# Side-chain chemistry of a minibinder against a Cutibacterium PKD domain-containing protein

The site on this Cutibacterium PKD domain-containing protein posed a mixed chemical problem. It combined an exposed strand edge, a stretch of aliphatic and aromatic side chains, and scattered charges, all to be met by a binder of only 67 residues. Every structure and binding outcome here was computed from a model, not measured.

Target sequence: MPSPSRSKPARPAREVVRDWSIDIATNIHLAKPVVDIQPQPEANKWNITAVGQPLWFHNSGASRHVASDSSHGAIVSLDAKRVETIYDTGEKTIRCTHSTPRPVNADPRAQSPDCGYAYQHPGSYTVRMTEVWRVGWRSGDQSGEIVTRRSSSKPLKVNELIGVLTKTGRR

Starting binder sequence: GVTVRNTGPNHWEIDFDADDDPDAEPGDSESQIKFIKAAIEIAVAANAAGASPEEIKEQLEEFFALQ

Co-folded model of the target and the binder:
Amino acid sequence: MPSPSRSKPARPAREVVRDWSIDIATNIHLAKPVVDIQPQPEANKWNITAVGQPLWFHNSGASRHVASDSSHGAIVSLDAKRVETIYDTGEKTIRCTHSTPRPVNADPRAQSPDCGYAYQHPGSYTVRMTEVWRVGWRSGDQSGEIVTRRSSSKPLKVNELIGVLTKTGRR
Amino acid sequence: GVTVRNTGPNHWEIDFDADDDPDAEPGDSESQIKFIKAAIEIAVAANAAGASPEEIKEQLEEFFALQ
């Protein structure tokens, strides 16, 4: 007794790709970059960032990712490089290709050798940090480049030290 | 949020602004690079499945919009 052989209509492959693309997107949770500015206000007895204080910006994150594995039947290799970290301080835009972490015991007047800033005016600022990545990719005979950025911000209040001293009332 | 721009043949700019996501946790760039890799894999797989460039663009836009 032959069973009827009946091919079941297959879903178009385009619909299958769409289905797992939605699943992938809902399972990737994007992390926010850390805006690291040293020294922090808590490091001094006035709990401030002062006009003229040398600040050190530091990006301790990875600066390169390489991947060349297969997922969902596609073989994709990529080489991603962080080419720049940009700090918009509210007074000036600081562009860094390298950043040295501030030593714990650094002289208070020491300037970062490669990624820093000192504010010229008091105010309430938002420091916006942007990482710039270049991602080269290849799959078979196809290749391309993606420029991708991630950004986050940190509030920073800057005071003149003289103003803080008069406010706290010596005399 | 995510902003996407095509700036030339096989050249895209994809920007992630974490200030728009109050639930984002601090972390390294690996999740962003995984997301970019997934986008490339989607495009390559859709092309191999016979999708037109317009269909691929639509799938990528849906993928980015889920973030």
């Amino acid at each position: 007794m032959p069973s009827p052989s009946r091919s079941k209509p297959a879903r178009p492959a385009r619909e299958v790709v769409r289905d797992w693309s939605i699943d992938i997107a809902t399972n990737i949770h994007l992390a926010k970059p850390v805006v690291d500015i040293q020294p922090q206000p808590e490091a001094n007895k006035w709990n401030i960032t002062a006009v003229g204080q040398p600040l050190w910006f530091h990006n301790s994150g990875a600066s390169r990712h390489v991947a060349s594995d297969s997922s969902h039947g596609a073989i994709v290799s990529l080489d991603a490089k962080r080419v720049e970290t940009i700090y918009d301080t509210g007074e000036k835009t600081i562009r860094c290709t390298h950043s040295t972490p501030r030593p714990v015991n650094a002289d208070p007047r020491a300037q970062s050798p490669d990624c820093g800033y000192a504010y010229q005016h008091p105010g309430s600022y938002t420091v916006r940090m942007t990482e710039v990545w270049r991602v080269g990719w290849r799959s078979g005979d196809q290749s391309g480049e993606i420029v991708t950025r991630r950004s986050s911000s940190k509030p920073l209040k800057v005071n003149e030290l003289i103003g803080v001293l008069t406010k706290t009332g010596r005399r | 949020g995510v902003t996407v721009r095509n700036t030339g043949p096989n050249h895209w700019e994809i920007d992630f602004d974490a200030d728009d996501d109050p639930d984002a946790e601090p972390g390294d760039s690996e999740s962003q690079i995984k997301f970019i890799k997934a986008a490339i894999e989607i495009a390559v797989a859709a092309n191999a499945a016979g999708a037109s460039p317009e269909e691929i663009k639509e799938q990528l836009e849906e993928f980015f919009a889920l973030q």

In the starting model, the binder's second strand paired with target residues E145 to S151, the following loop passed target K32, and two helices covered the neighboring surface. Each variant was made from the baseline, the best design up to that point. All substitutions were in the binder.

Variant 1 combined E13T and F35M. Binder E13, in the second strand, had packed against target V147 and formed a salt bridge with R149, while F35, in the first helix, had touched target A25, I28 and L30. Computed binding went down sharply. The binder sat differently, with T13 only grazing the target and M35 lacking a steady partner. Either loss could have been responsible.

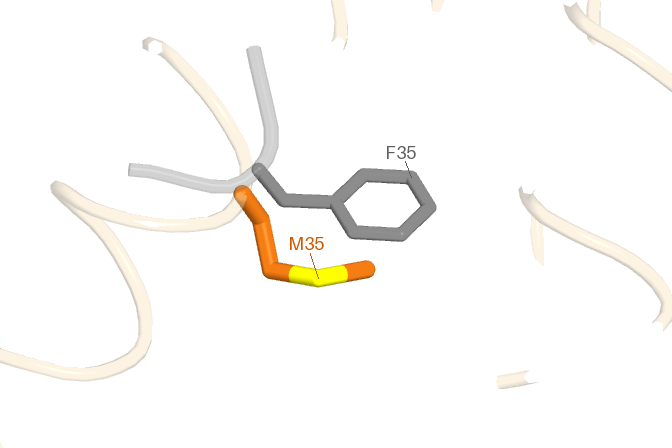
F35M with the old binder overlaid on the new pose, the old side chain gray and the new one orange; target residues, blue in other close-ups, are too distant to appear. The close-ups each come from a single predicted structure, whose polar contacts are dashed; the text goes by what most predictions agree on, which may be fewer bonds.

Variant 2 carried G50D and E62Y. Loop residue G50 had grazed target R14, and E62, in the second helix, had formed a salt bridge with target R18. Predicted binding was about the same, so the baseline stayed. The D50 backbone hydrogen-bonded to target R11. Y62 hydrogen-bonded to target R18 and lay against it and S21, perhaps offsetting the lost charge pair.

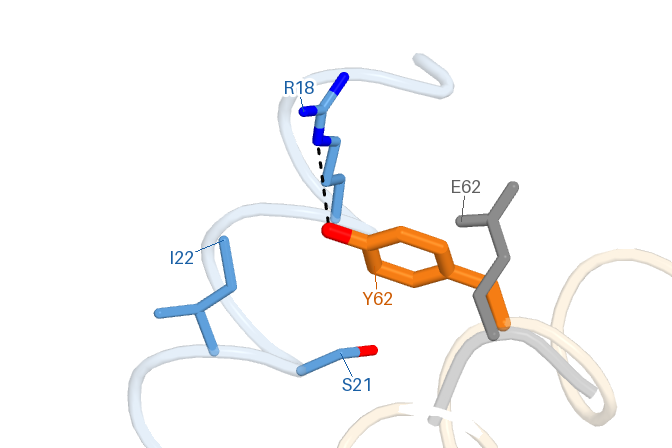
E62Y beside target R18, S21 and I22.

Variant 3 made the loop substitution E25Y. The glutamate had shared a backbone hydrogen bond with target K32. This design was predicted to bind far worse. The pose shifted, Y25 rested against target R150, and binder A18 also lost contact with target K32. A side chain can influence a backbone bond indirectly, and tyrosine may have drawn the loop out of position.

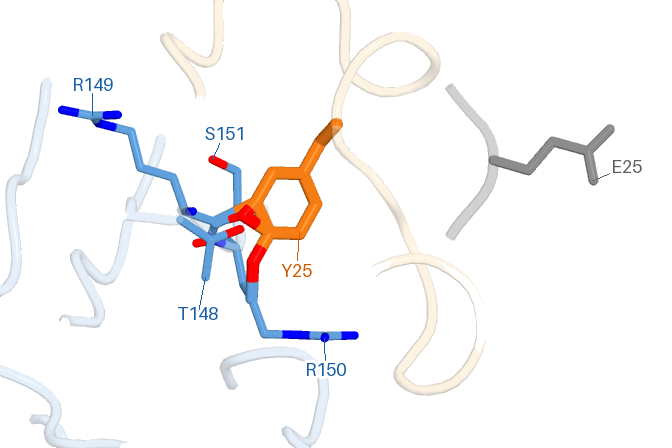
E25Y overlaid on the new pose, with target T148, R149, R150 and S151.

Variant 4 paired D15E with F16L in the second strand. D15 had formed a salt bridge with target R149; F16 had touched target L30 and R150 and bonded to the backbone of R149 and S151. Computed binding held roughly level, and neither substitution was kept. E15 preserved the bridge, while L16 took over binder I14's contacts with target I146, V147 and T148. The strand apparently slid by two residues into a comparable pairing.

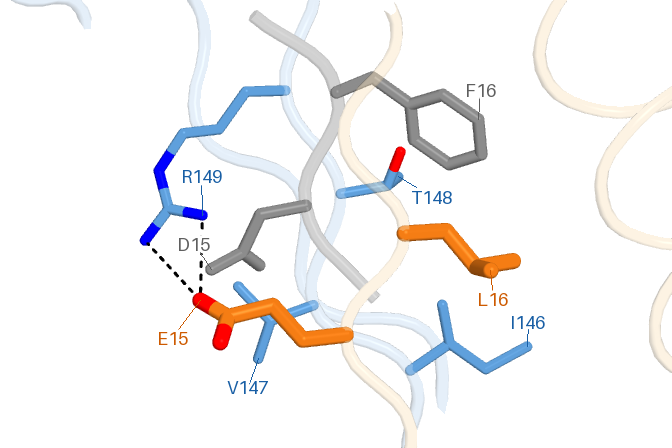
D15E and F16L overlaid on the new pose, with target I146 through R149.

Variant 5 introduced E13L alone, replacing the glutamate that had met target V147 and R149. It was expected to be a much weaker binder, and the model could not place it reliably. Leucine, like the threonine of variant 1, cannot pair with arginine's charge, so both results suggested that this salt bridge mattered.

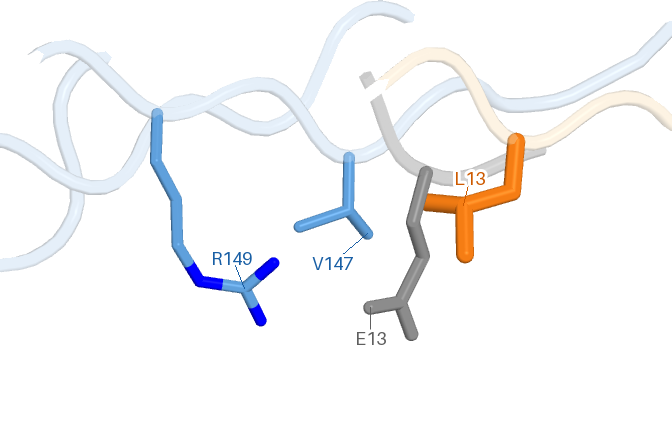
E13L laid onto the baseline pose, with target V147 and R149.

Variant 6 combined G27I and I40T. The backbone of loop residue G27 had bonded to target K32 and R150, and I40, in the first helix, had nestled against target V76, W137 and I146. Predicted binding fell steeply. I27 made only glancing contacts, binder E25 and P26 lost their hold on target K32, and T40 touched target L78 and W137. A distorted loop or a polar group in an oily patch could each explain the fall.

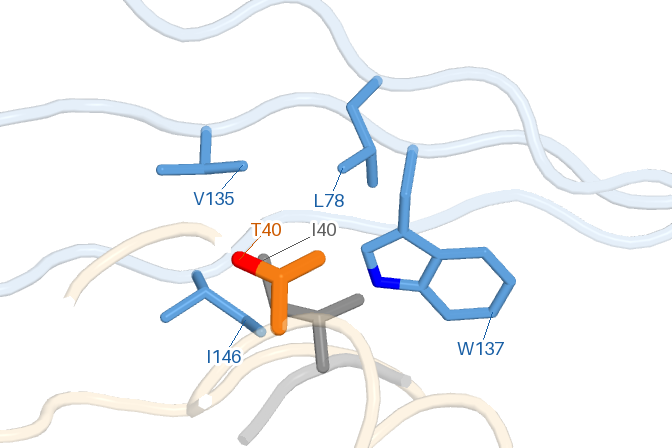
I40T overlaid on the new pose, with target L78, V135, W137 and I146.

Variant 7 carried A18F and A49S. A18, just past the second strand, had touched target K32 and bonded to the backbone of S151; A49, in the first helix, had touched target A13. By the model, this design was far less likely to bind, and no dependable pose emerged. Crowding by the phenyl ring was plausible, although the serine's effect was not separated.

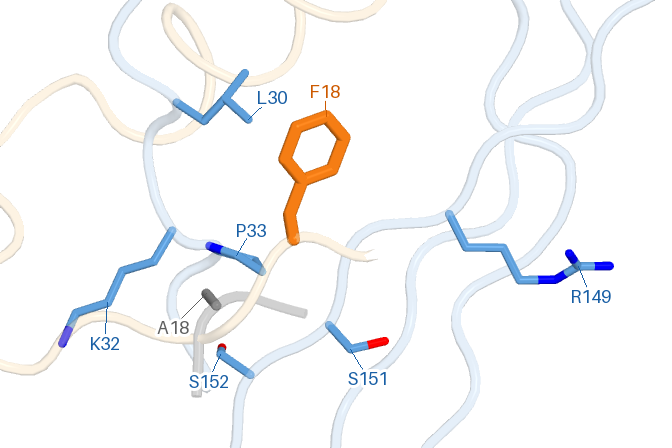
A18F laid onto the baseline pose, near target L30, K32, P33 and S151.

Variant 8 made E55Q in the second helix, where the glutamate had formed a salt bridge with target R14. Computed binding was essentially unchanged, and the baseline stood. Q55 had no lasting target contact, so this charge pair seemed dispensable, as salt bridges exposed to water often are.

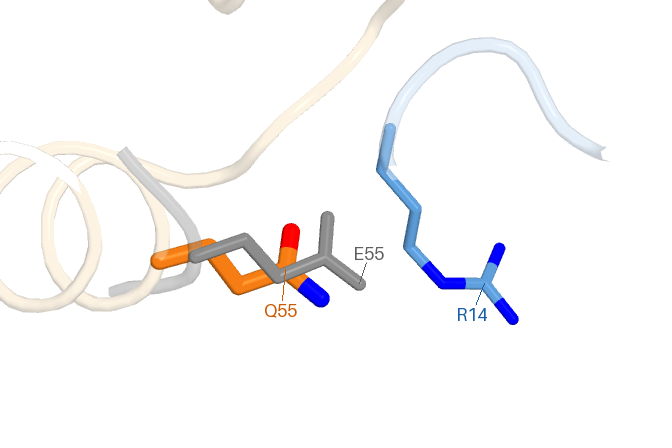
E55Q beside target R14.

Variant 9 paired I14E with I42L. Strand residue I14 had packed against target I146 and made backbone bonds to V147, T148 and R149; I42, in the first helix, had touched target W20 and S21. The variant was predicted to bind much worse and could not be positioned with confidence. Burying a charge beside the paired strands was the likelier cause, though I42L could have contributed.

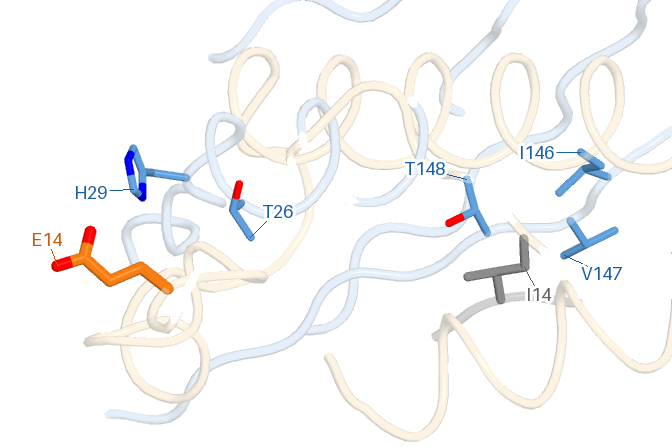
I14E laid onto the baseline pose, with target T26, H29 and I146 through T148.

Variant 10 introduced K37L in the first helix. The lysine had lain against target A67 and L78 and formed a salt bridge with D69. Computed binding went up, and this became the baseline. L37 packed among target H65, L78, A80 and V135, and a shift in pose brought binder W12 against target S21 and I22. Leucine probably suited this largely nonpolar surface well enough to outweigh the lost bridge.

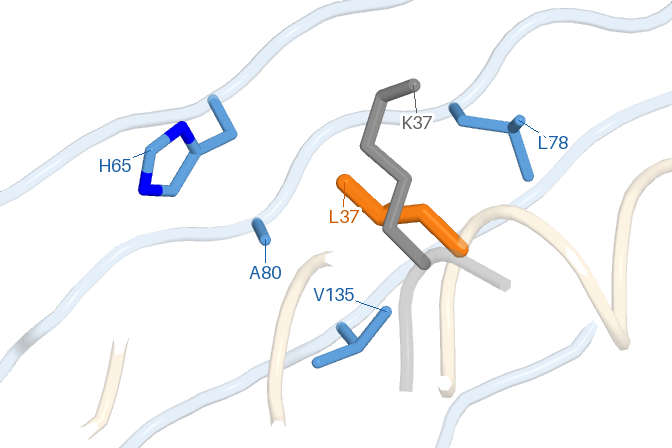
K37L overlaid on the new pose, with target H65, L78, A80 and V135.

Variant 11 added G27S and V44I to the K37L baseline. G27 had made backbone bonds to target K32 and R150, and V44, in the first helix, had touched target W20, V76 and W137. The result was expected to be a far weaker binder. S27 lost both bonds, while I44 met target A74 and W137. Together with variant 6, this suggested that the loop needed glycine's backbone freedom, although position 27 was never changed alone.

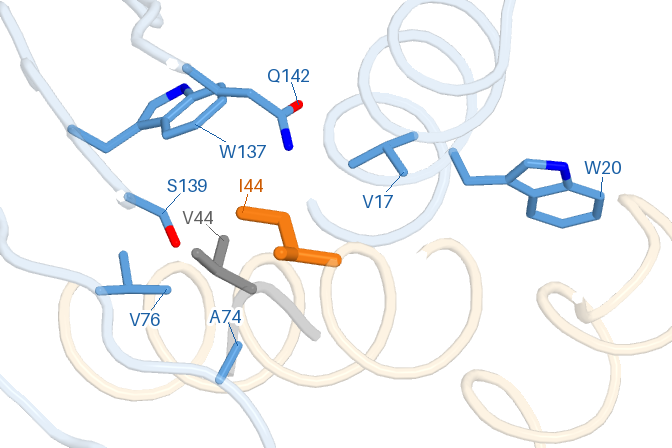
V44I among target residues including W20, A74, V76 and W137.

Variant 12 made the strand substitution F16E. In this baseline, F16 had covered target L30 and A31 while pairing with the backbone of R149 and S151. Computed binding dropped heavily, leaving no trustworthy pose. Since leucine had been tolerated in variant 4, the position appeared to need a nonpolar side chain, though not necessarily a ring.

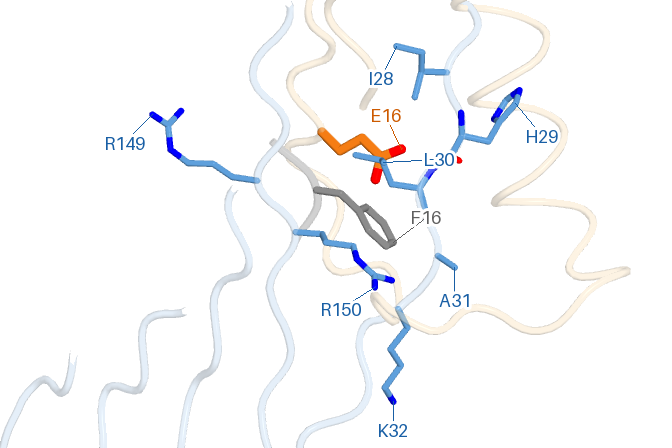
F16E laid onto the baseline pose, near target L30, A31, R149 and R150.

Variant 13 combined D15E and A45N. D15 had paired with the charge of target R149, and A45, in the first helix, had touched target H72. The model rated this design much less likely to bind. E15 kept the bridge and touched target V147, N45 met target G73, and binder N10 and I33 lost contact with target W137 and W133, respectively. The earlier tolerance of D15E pointed tentatively to the larger, polar asparagine.

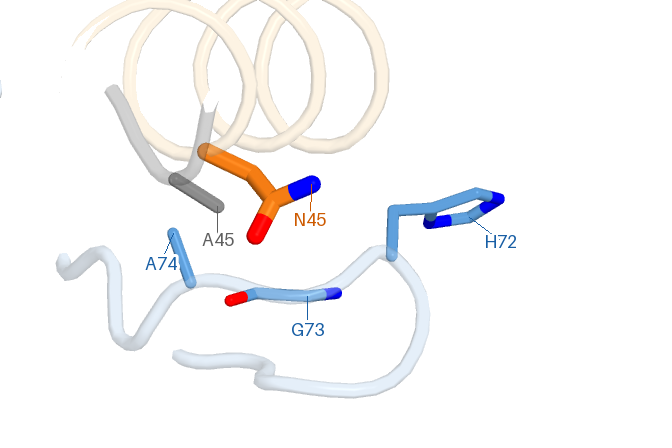
A45N overlaid on the new pose, with target H72, G73 and A74.

Variant 14 carried D17A and E41D. Strand residue D17 had formed a salt bridge with target R128; E41, in the first helix, had touched target L78 and the similarly charged D69. Predicted binding went down by a wide margin. In a different pose, A17 only brushed target R149 and D41 lay against target W20. Losing the bridge may have loosened the strand, but the shorter acid could also have mattered.

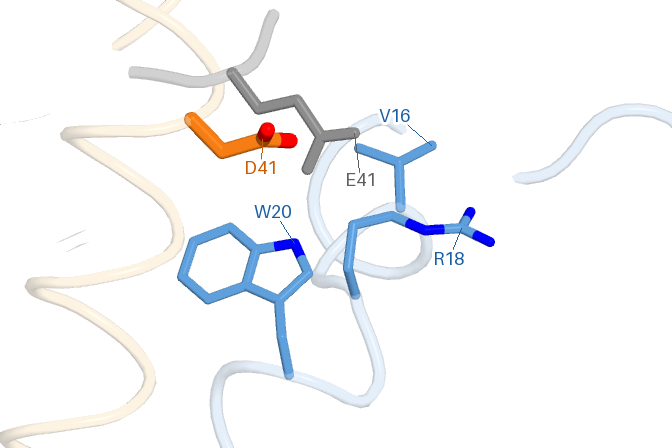
E41D overlaid on the new pose, with target V16, R18 and W20.

Variant 15 introduced A46L at a first-helix position that had made no consistent target contact. It was predicted to bind about as well as the baseline and was not kept. L46 reached target R14 and V17, but the pose shifted and binder W12 left target S21 and I22. The gains and losses may have canceled.

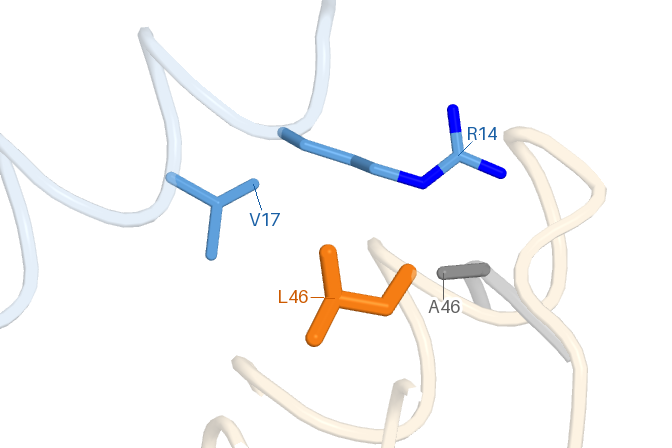
A46L overlaid on the new pose, with target R14 and V17.

Variant 16 paired I36V with A45T in the first helix. I36 had touched target I28 and V135, and A45 had touched target H72. Computed binding went down. V36 kept target I28 but exchanged V135 for L78, while T45 met target G73 and bonded to the backbone of A74. Reduced packing at 36 or extra polar bulk at 45 could have been the cost.

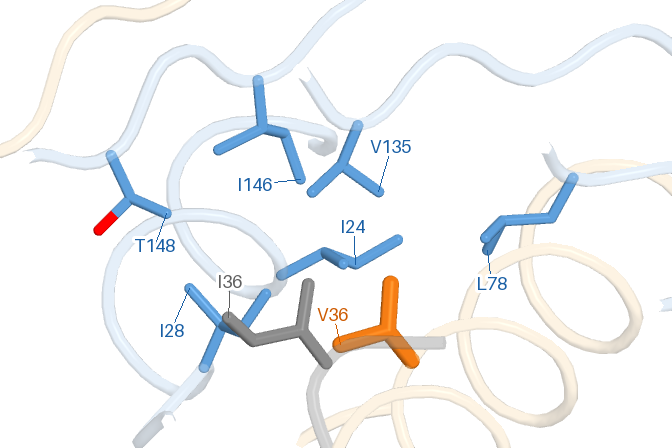
I36V among target residues including I28, L78 and V135.

Variant 17 made N10V in the loop before the second strand. The asparagine had touched target W137 and hydrogen-bonded to the backbone of S143 and E145. This design was expected to be a much weaker binder. V10 retained the backbone bond to target E145 and touched R14 and G144, but the S143 bond was gone. The amide had probably helped secure this end of the strand.

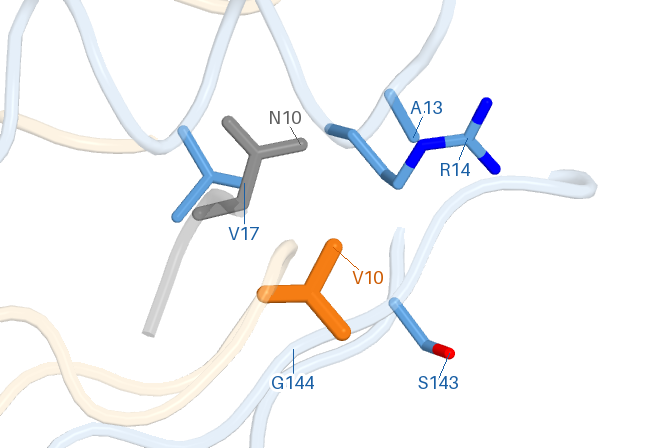
N10V overlaid on the new pose, near target R14, S143 and G144.

Variant 18 combined F35I and A43I in the first helix. F35 had touched target N27 and I28, and A43 had touched target W20. The design was predicted to bind better, and both substitutions joined K37L in the baseline. With a shift in pose, I35 packed against target I28 and L30, I43 reached target W137, and the binder's strand gained hydrogen bonds to target T148 and R149. The helix may have seated more snugly, but neither isoleucine could be credited alone.

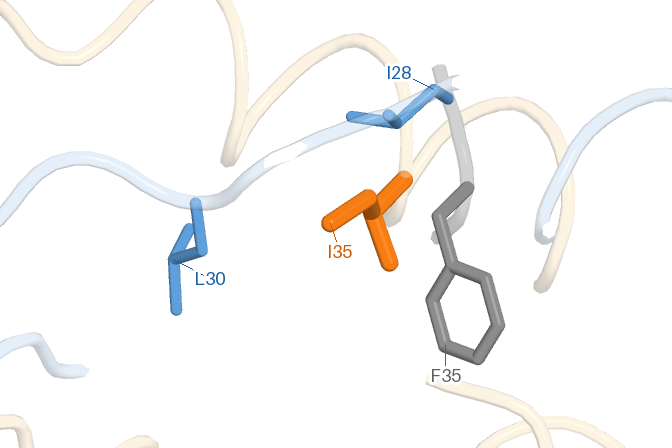
F35I overlaid on the new pose, with target I28 and L30.

Variant 19 added D28N and I42P to that baseline. Loop residue D28 had touched target G61 and A62 and hydrogen-bonded to A62 and R150; helical I42 had touched target V17. By the model, this variant was less likely to bind. Neither new residue held a steady contact, and binder G27 lost its bond to target R150. Proline tends to disrupt helices, although the loop change was also a plausible cause.

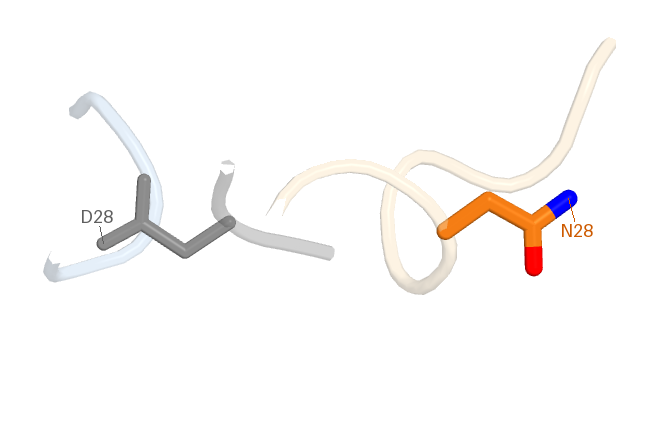
D28N overlaid on the new pose, with no target residue near enough to draw.

The best design was variant 18, which carried F35I, K37L and A43I. It was predicted to bind far better than the starting design, with a confidently modeled interface.

Final binder sequence: GVTVRNTGPNHWEIDFDADDDPDAEPGDSESQIKIILAAIEIIVAANAAGASPEEIKEQLEEFFALQ

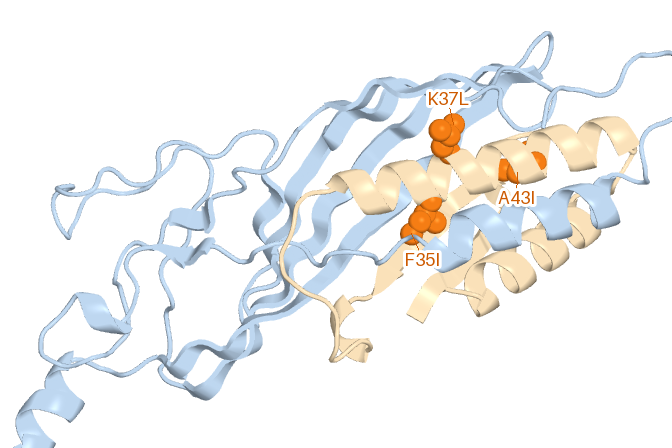
The final complex, with the target pale blue, the binder pale orange, and the F35I, K37L and A43I side chains as orange spheres.

Overall, the predictions favored a binder strand paired with target E145 to S151. It did best with asparagine at binder position 10, glutamate at 13 facing target R149, and a nonpolar side chain at 16. Paired substitutions gave less certain support for a nonpolar residue at 14 and an acid at 17 facing target R128. In the loop passing target K32, the predictions favored retaining binder E25 and, more tentatively, A18, G27 and D28.

On the first helix, the model preferred aliphatic side chains: leucine at 37 against target L78, and the isoleucines at 35 and 43, taken together, against target I28, L30 and W137. Binder I36 and I40 filled out that face. The second helix's salt bridges appeared more forgiving. The predictions argued against acids at the strand's nonpolar positions, bulky additions to the loop and, with less certainty, larger polar residues at 45 or proline within the helix.